Client: The target is a bacterial cobalamin B12-binding domain-containing protein: MKKNIRILLAKPGLDGHLRGINVLAKALMDAGMEVVYLGVDLTPNEIAQAAVEEGADIIGLSIHAGGAVTLFSKVKSALSEQGGDNIPILVGGIITPKEKPKLREMGVVEIFGPGSRLQSIIRCINETVQHAGL

The starting nanobody, numbered sequentially along its chain, is: QVQLVESGGGLVQAGGSLRLSCAASRSTLIPPRMGWYRQAPGKQRELVADITKDGSTNYADSVKGRFTIARDNAKNTAYLQMNSLKPEDTAVYYCNALRDGRYQVFLWGQGTQVTVSS

Structure prediction before any mutation:
Amino acid sequence: MKKNIRILLAKPGLDGHLRGINVLAKALMDAGMEVVYLGVDLTPNEIAQAAVEEGADIIGLSIHAGGAVTLFSKVKSALSEQGGDNIPILVGGIITPKEKPKLREMGVVEIFGPGSRLQSIIRCINETVQHAGL
Amino acid sequence: QVQLVESGGGLVQAGGSLRLSCAASRSTLIPPRMGWYRQAPGKQRELVADITKDGSTNYADSVKGRFTIARDNAKNTAYLQMNSLKPEDTAVYYCNALRDGRYQVFLWGQGTQVTVSS
Repeated sequence: MKKNIRILLAKPGLDGHLRGINVLAKALMDAGMEVVYLGVDLTPNEIAQAAVEEGADIIGLSIHAGGAVTLFSKVKSALSEQGGDNIPILVGGIITPKEKPKLREMGVVEIFGPGSRLQSIIRCINETVQHAGL
Repeated sequence: QVQLVESGGGLVQAGGSLRLSCAASRSTLIPPRMGWYRQAPGKQRELVADITKDGSTNYADSVKGRFTIARDNAKNTAYLQMNSLKPEDTAVYYCNALRDGRYQVFLWGQGTQVTVSS
């Protein structure tokens, strides 16, 4: 990998819990990653469009208001329609035990709960992008 | 397709000076913030200085009085004048810029090596 990893961070839905995503964004930048930071209330199509337009290597979805399976599915479908099929997706936030197996079946790269260490997330991003580069 | 290109690094004796430049090419907008971070081996990147498009500056305590950041908005270029260099200033220096618009993009340059010998 010779270029900086570019990660898109999105917080879909109506969720005002911005402290965690802002802390993550700073940690990713401190680790040398470029960050495409989307606000709240973006649709799955808008998230997919931004990821493709900005050349994101990986997408991080922060979901705290429920509906993770539906939102993930809609983002994946939108990526497929826009030529972003191969962009891996991480999911974080409040993900229920019932949602986790469904997300894994649908191809989520990894799921991070509220207590996840920033260093673990950074390591996962690095490993995921390196595998995609093969 | 904004690209940050750094120049001006090199080897210098302690007490010497270097001037770094960073041009934000292919940008149709003036970046609201440009700046410099540095990274020594085994450490995370740390802020050195940044400057807003309106000219407000911020410096790390370790460089205040020795380094000066400036920018030329017509050229979308930031400059870091580094005086009274010390061996502990040895690092790769990375230009950073915020691109604003429909959403924010935080961009890095590829880095330029600064080595200060004693």

Consultant: All structures and outcomes here are computed rather than measured, reflecting how a structure prediction model rates each variant's interface.

Client: What happens with Q104I and F106D in the binder's CDR3?

Consultant: Q104 and F106 form backbone hydrogen bonds with target Y37 and V35, respectively, and F106 rests against M29 and V35. This design is a far poorer predicted binder. Both backbone bonds survive, but packing on V35 goes, and binder Y103 loses its hydrogen bond to target E54. A charged aspartate probably suits that hydrophobic patch badly.

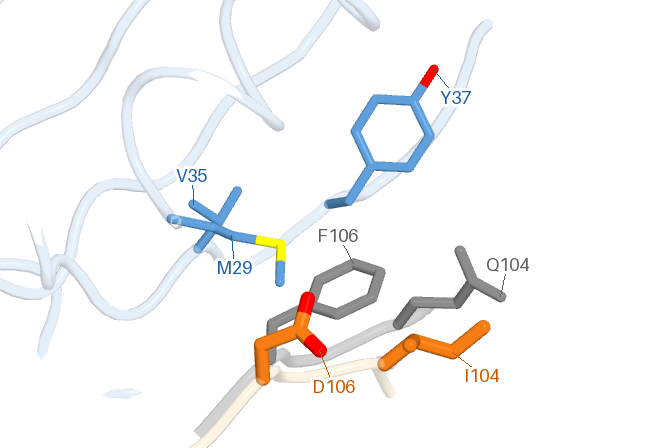
F106D and Q104I near target M29, V35 and Y37, with old side chains gray, new ones orange and target residues blue. Dashes in these pictures mark polar contacts in a single prediction; some don't hold up in repeat predictions, and the text doesn't count them.

Client: Back on the starting sequence, what about V105I with F106Q?

Consultant: V105 lies against target V36, while F106 covers M29 and V35. The pair underperforms badly in silico. No reliable binding pose emerges, so blaming the lost aromatic ring or the larger isoleucine is guesswork.

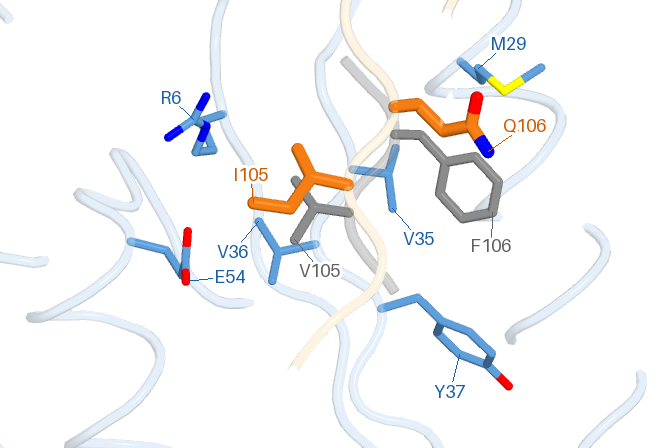
V105I and F106Q beside target M29, V35 and V36.

Client: And R99K with R102K, also in CDR3?

Consultant: R99 forms a salt bridge with target E54; R102 has no stable partner. The design is far inferior by the score. K99 keeps the bridge and K102 grazes target Q49 and E53, but binder Y103 switches its hydrogen bond from E54 to E53. Preserving charge may not preserve the loop's seating.

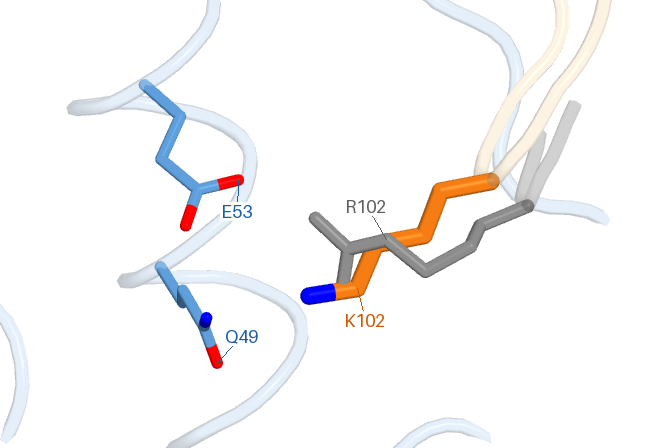
R102K near target Q49 and E53.

Client: How does R102N with Y103F fare?

Consultant: R102 is unengaged, whereas Y103 nestles among target V36, L38, A50 and E54 and hydrogen-bonds to E54. This is a much poorer predicted binder, with no dependable pose. Phenylalanine lacks the hydroxyl for that bond, a plausible cause, though R102N may contribute.

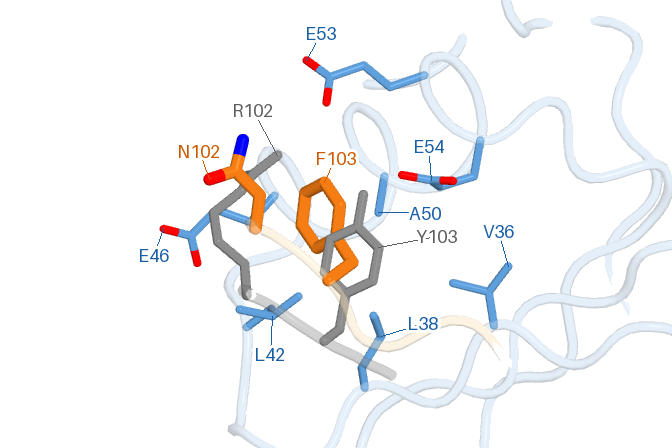
Y103F and R102N with target V36, L38, A50 and E54.

Client: What about P31M in CDR1, plus Q104W?

Consultant: P31 makes no lasting contact, and Q104 pairs with the backbone of target Y37. The design outperforms the start in silico and becomes the current lead. W104 keeps the backbone bond and adds packing against Y37, while M31 stays unengaged. The broad indole ring is the likelier contributor, although the substitutions are not separated.

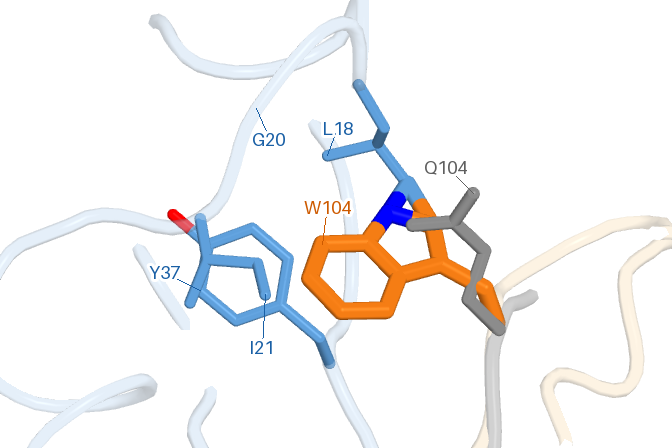
Q104W near target I21 and Y37.

Client: Keeping those, what if we add L29Q in CDR1 and L107T in CDR3?

Consultant: L29 has no regular partner, and L107 only brushes target R6 and E34. The result is superior by the score, so both substitutions join the current lead. T107 hydrogen-bonds to R6, and binder Q1 gains bonds to target R6 and the E54 backbone; Q29 remains uninvolved. A small polar side chain plausibly suits this charged spot better than leucine.

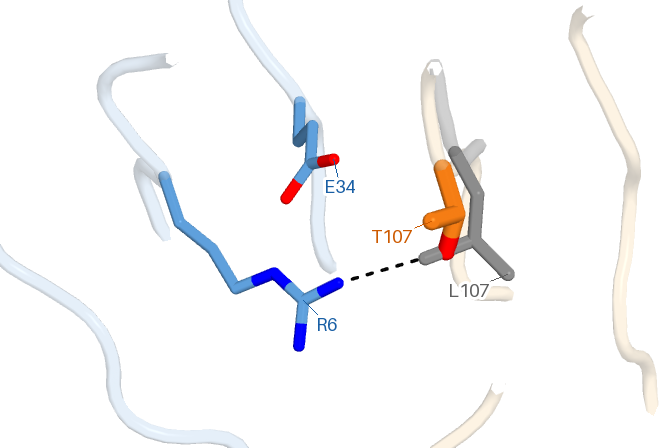
L107T beside target R6 and E34.

Client: What do R102M and V105W do?

Consultant: In the current lead, R102 skims target L42 and E46, and V105 sits against V36 and E54. This design underperforms by a wide margin in silico. Its placement is uncertain; tryptophan may simply be too large for valine's space.

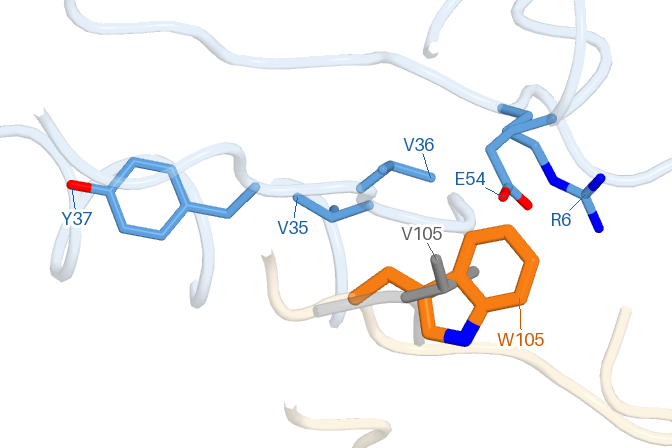
V105W near target V36 and E54.

Client: And N96F with Y103D?

Consultant: N96, in CDR3, lightly touches target M29, while Y103 fills its site between V36, L38, A50 and E54. The design is far inferior by the score and has no convincing pose. Aspartate removes the ring and would put negative charge near E54, both probably unfavorable.

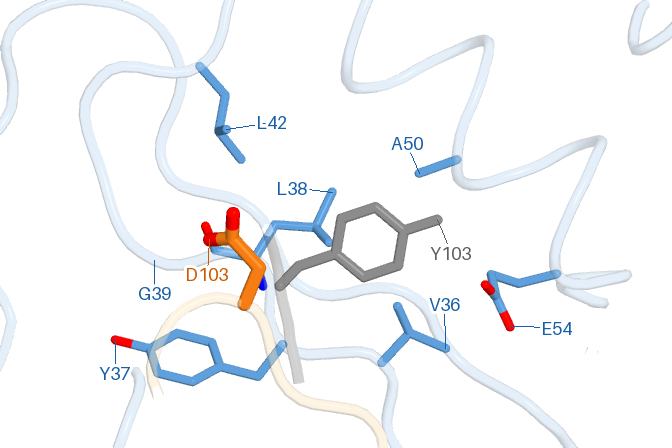
Y103D among target V36, L38, A50 and E54.

Client: Suppose those positions take N96H and Y103I?

Consultant: Again, N96 starts with a marginal contact to target M29, and Y103 with its packing and E54 bond. The result is a far poorer predicted binder. H96 has no steady partner, I103 meets only target L42 and A50, and binder W104 loses the contact with target I21 that it has in the current lead. Hydrophobicity alone seems insufficient at 103.

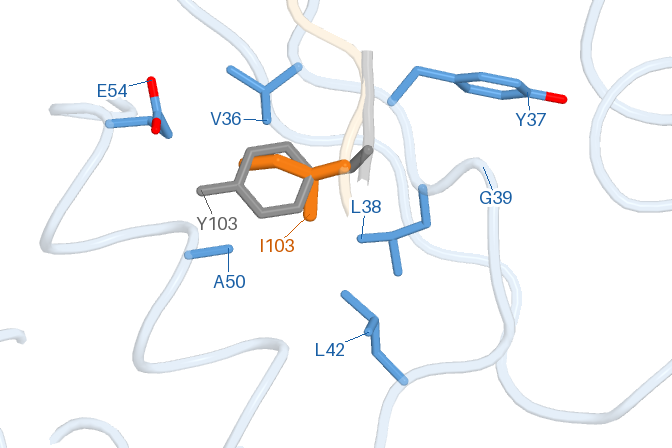
Y103I with target L38, L42, A50 and E54.

Client: How about N96G with R102Y?

Consultant: Both original residues make glancing contacts, N96 with target M29 and R102 with L42 and E46. The design is about level by the score, and the current lead stays. Y102 packs against L42 and hydrogen-bonds to E46, but G96 is unengaged, and binder W104 and F106 lose target I21. Gains and losses may cancel.

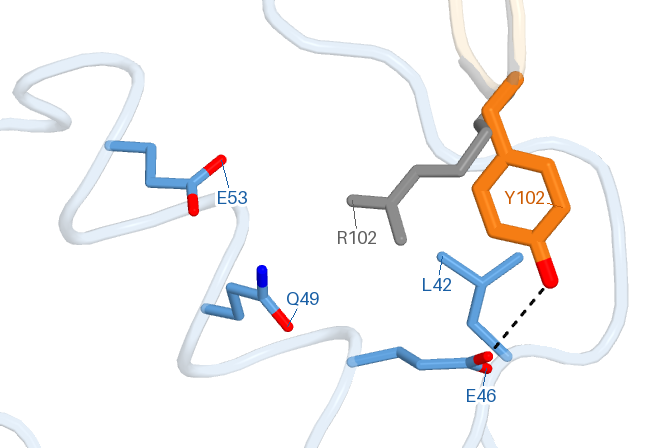
R102Y beside target L42 and E46.

Client: What comes of F106W and T107F?

Consultant: F106 now covers target I21 and M29 and bonds to the V35 backbone; T107 bonds to R6. The pair underperforms in silico. W106 retains phenylalanine's contacts, but F107 merely grazes R6 and E34, and binder W104 loses I21. The missing R6 bond is a likely cost.

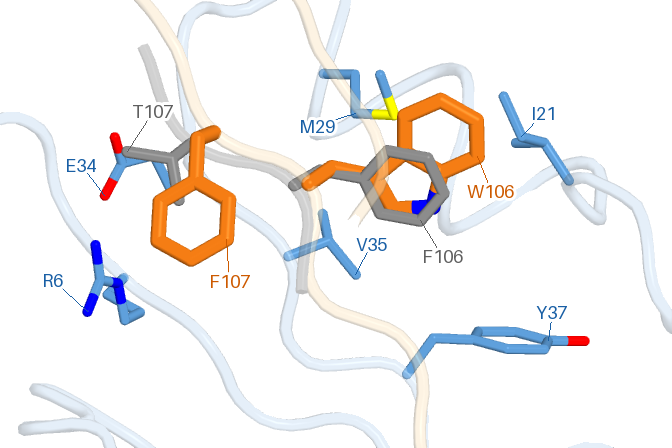
F106W and T107F near target R6, I21, M29 and E34.

Client: And Y103M with T107Q?

Consultant: Y103 supplies ring packing and the bond to target E54, and T107 the bond to R6. This is a much poorer predicted binder. No trustworthy pose is found, perhaps because both polar attachments are disturbed at once.

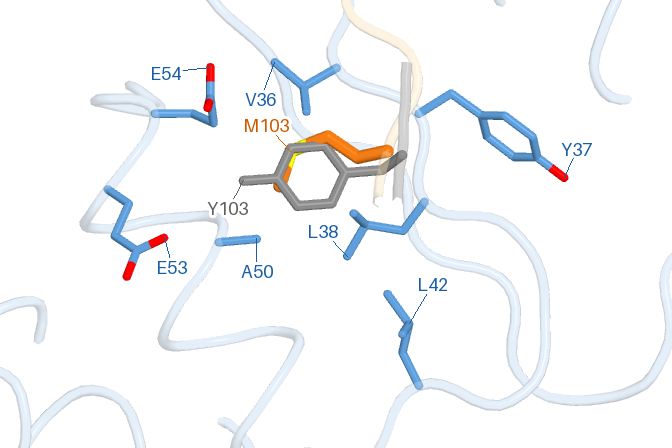
Y103M near target V36, L38, A50 and E54.

Client: What if Y103M comes with R102H instead?

Consultant: That replaces the same tyrosine, plus an arginine skimming target L42 and E46. The design is far inferior by the score, again without a settled pose. Since T107 is intact here, suspicion falls on the shared Y103M, which offers neither ring nor hydroxyl.

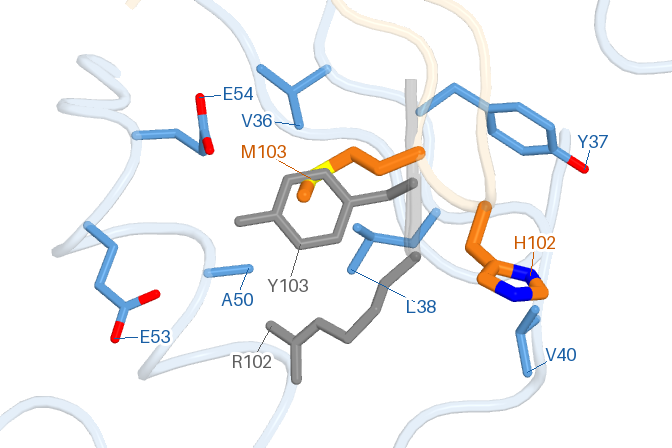
Y103M and R102H with target V36, L38, E53 and E54.

Client: How do R33V in CDR1 and F106R fare?

Consultant: Binder R33 just reaches target R19, and F106 lies on I21 and M29. The design underperforms heavily in silico. R106 keeps M29 and the V35 backbone bond but loses I21, as does binder W104, and V33 has no stable contact. As with aspartate, charge seems ill suited to this patch.

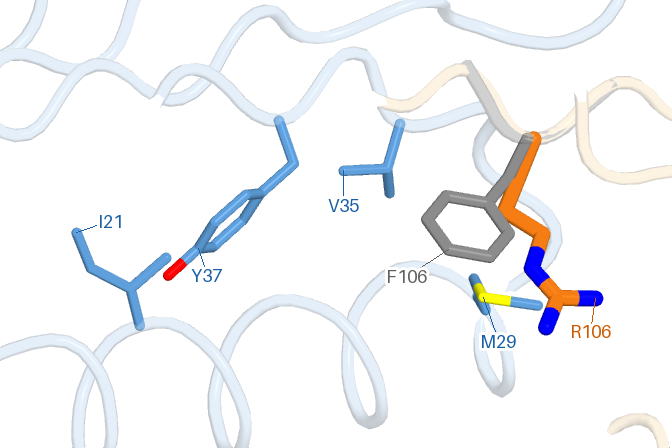
F106R beside target I21, M29 and V35.

Client: What about P32A in CDR1 with L98R in CDR3?

Consultant: Neither original residue holds a contact with the target. The design is a better predicted binder and becomes the current lead. Neither new residue engages the target steadily, and binder Q1 loses its bond to target R6, so the contacts do not explain the gain.

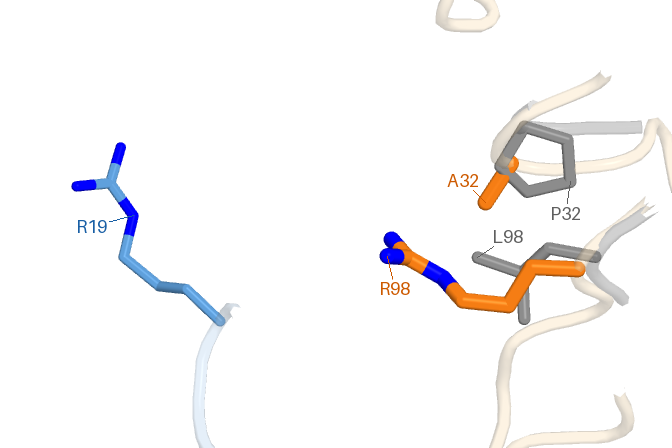
L98R and P32A with target R19.

Client: On that background, what do V105Y and T107E give?

Consultant: V105 contacts target V36 and E54, and T107 bonds to R6. The result is far inferior by the score, with no reliable placement. Tyrosine may crowd the site, and glutamate, though complementary to R6, could be repelled by target E34.

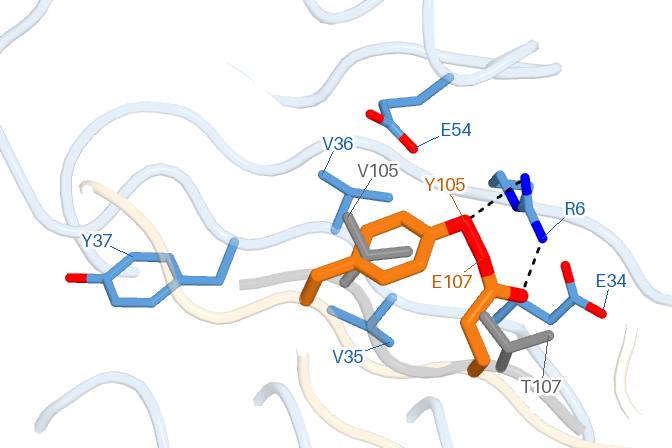
V105Y and T107E near target R6, E34, V36 and E54.

Client: And R102D with Y103I?

Consultant: R102 now forms a salt bridge with target E46, while Y103 retains its packing and E54 bond. This is a far poorer predicted binder, and its pose is unresolved. Reversing the charge near E46 probably compounds the loss of tyrosine.

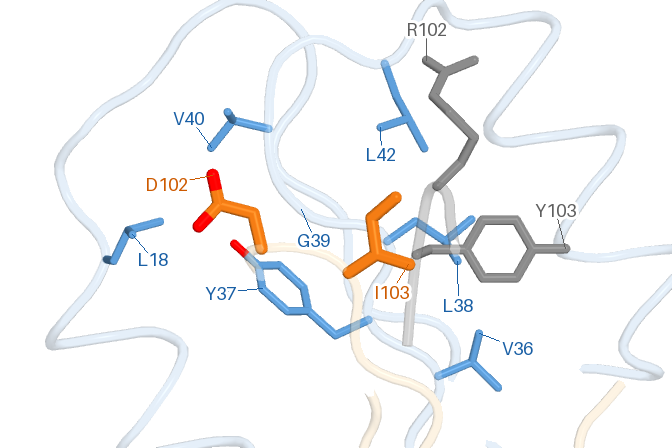
Y103I and R102D near target V36, L38 and L42.

Client: Which design is best overall?

Consultant: The one carrying L29Q, P31M, P32A, L98R, Q104W and L107T. It far outperforms the start in silico and has a confidently predicted interface: QVQLVESGGGLVQAGGSLRLSCAASRSTQIMARMGWYRQAPGKQRELVADITKDGSTNYADSVKGRFTIARDNAKNTAYLQMNSLKPEDTAVYYCNARRDGRYWVFTWGQGTQVTVSS

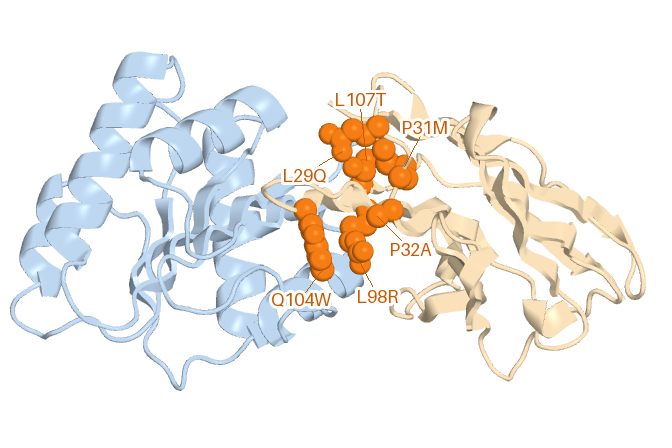
The final complex, with the target pale blue, the binder pale orange and substituted side chains as orange spheres.

Client: So what does this target want from a binder?

Consultant: The predictions favor a CDR3 that runs along the target's strand, with binder positions 104 and 106 making backbone bonds to target Y37 and V35. Those bonds persist in several poorer designs, so the side chains appear to matter too.

On the binder, the favored set is tyrosine at 103, combining packing with a bond to target E54; compact valine at 105, against V36; phenylalanine at 106, on the hydrophobic surface around M29; and small, polar threonine at 107, facing R6. Tryptophan is favored at 104, although its packing on target Y37 is not evident in the final complex. Binder R99 and R102 meet acidic target E54 and E46, though 102 can also take tyrosine, and framework W108 rests on target M29 and E34.

The predictions argue against replacing Y103, enlarging 105, making 106 polar or charged, or giving 107 a bulky hydrophobic group. Because the substitutions all come in pairs, each single-position preference remains an inference.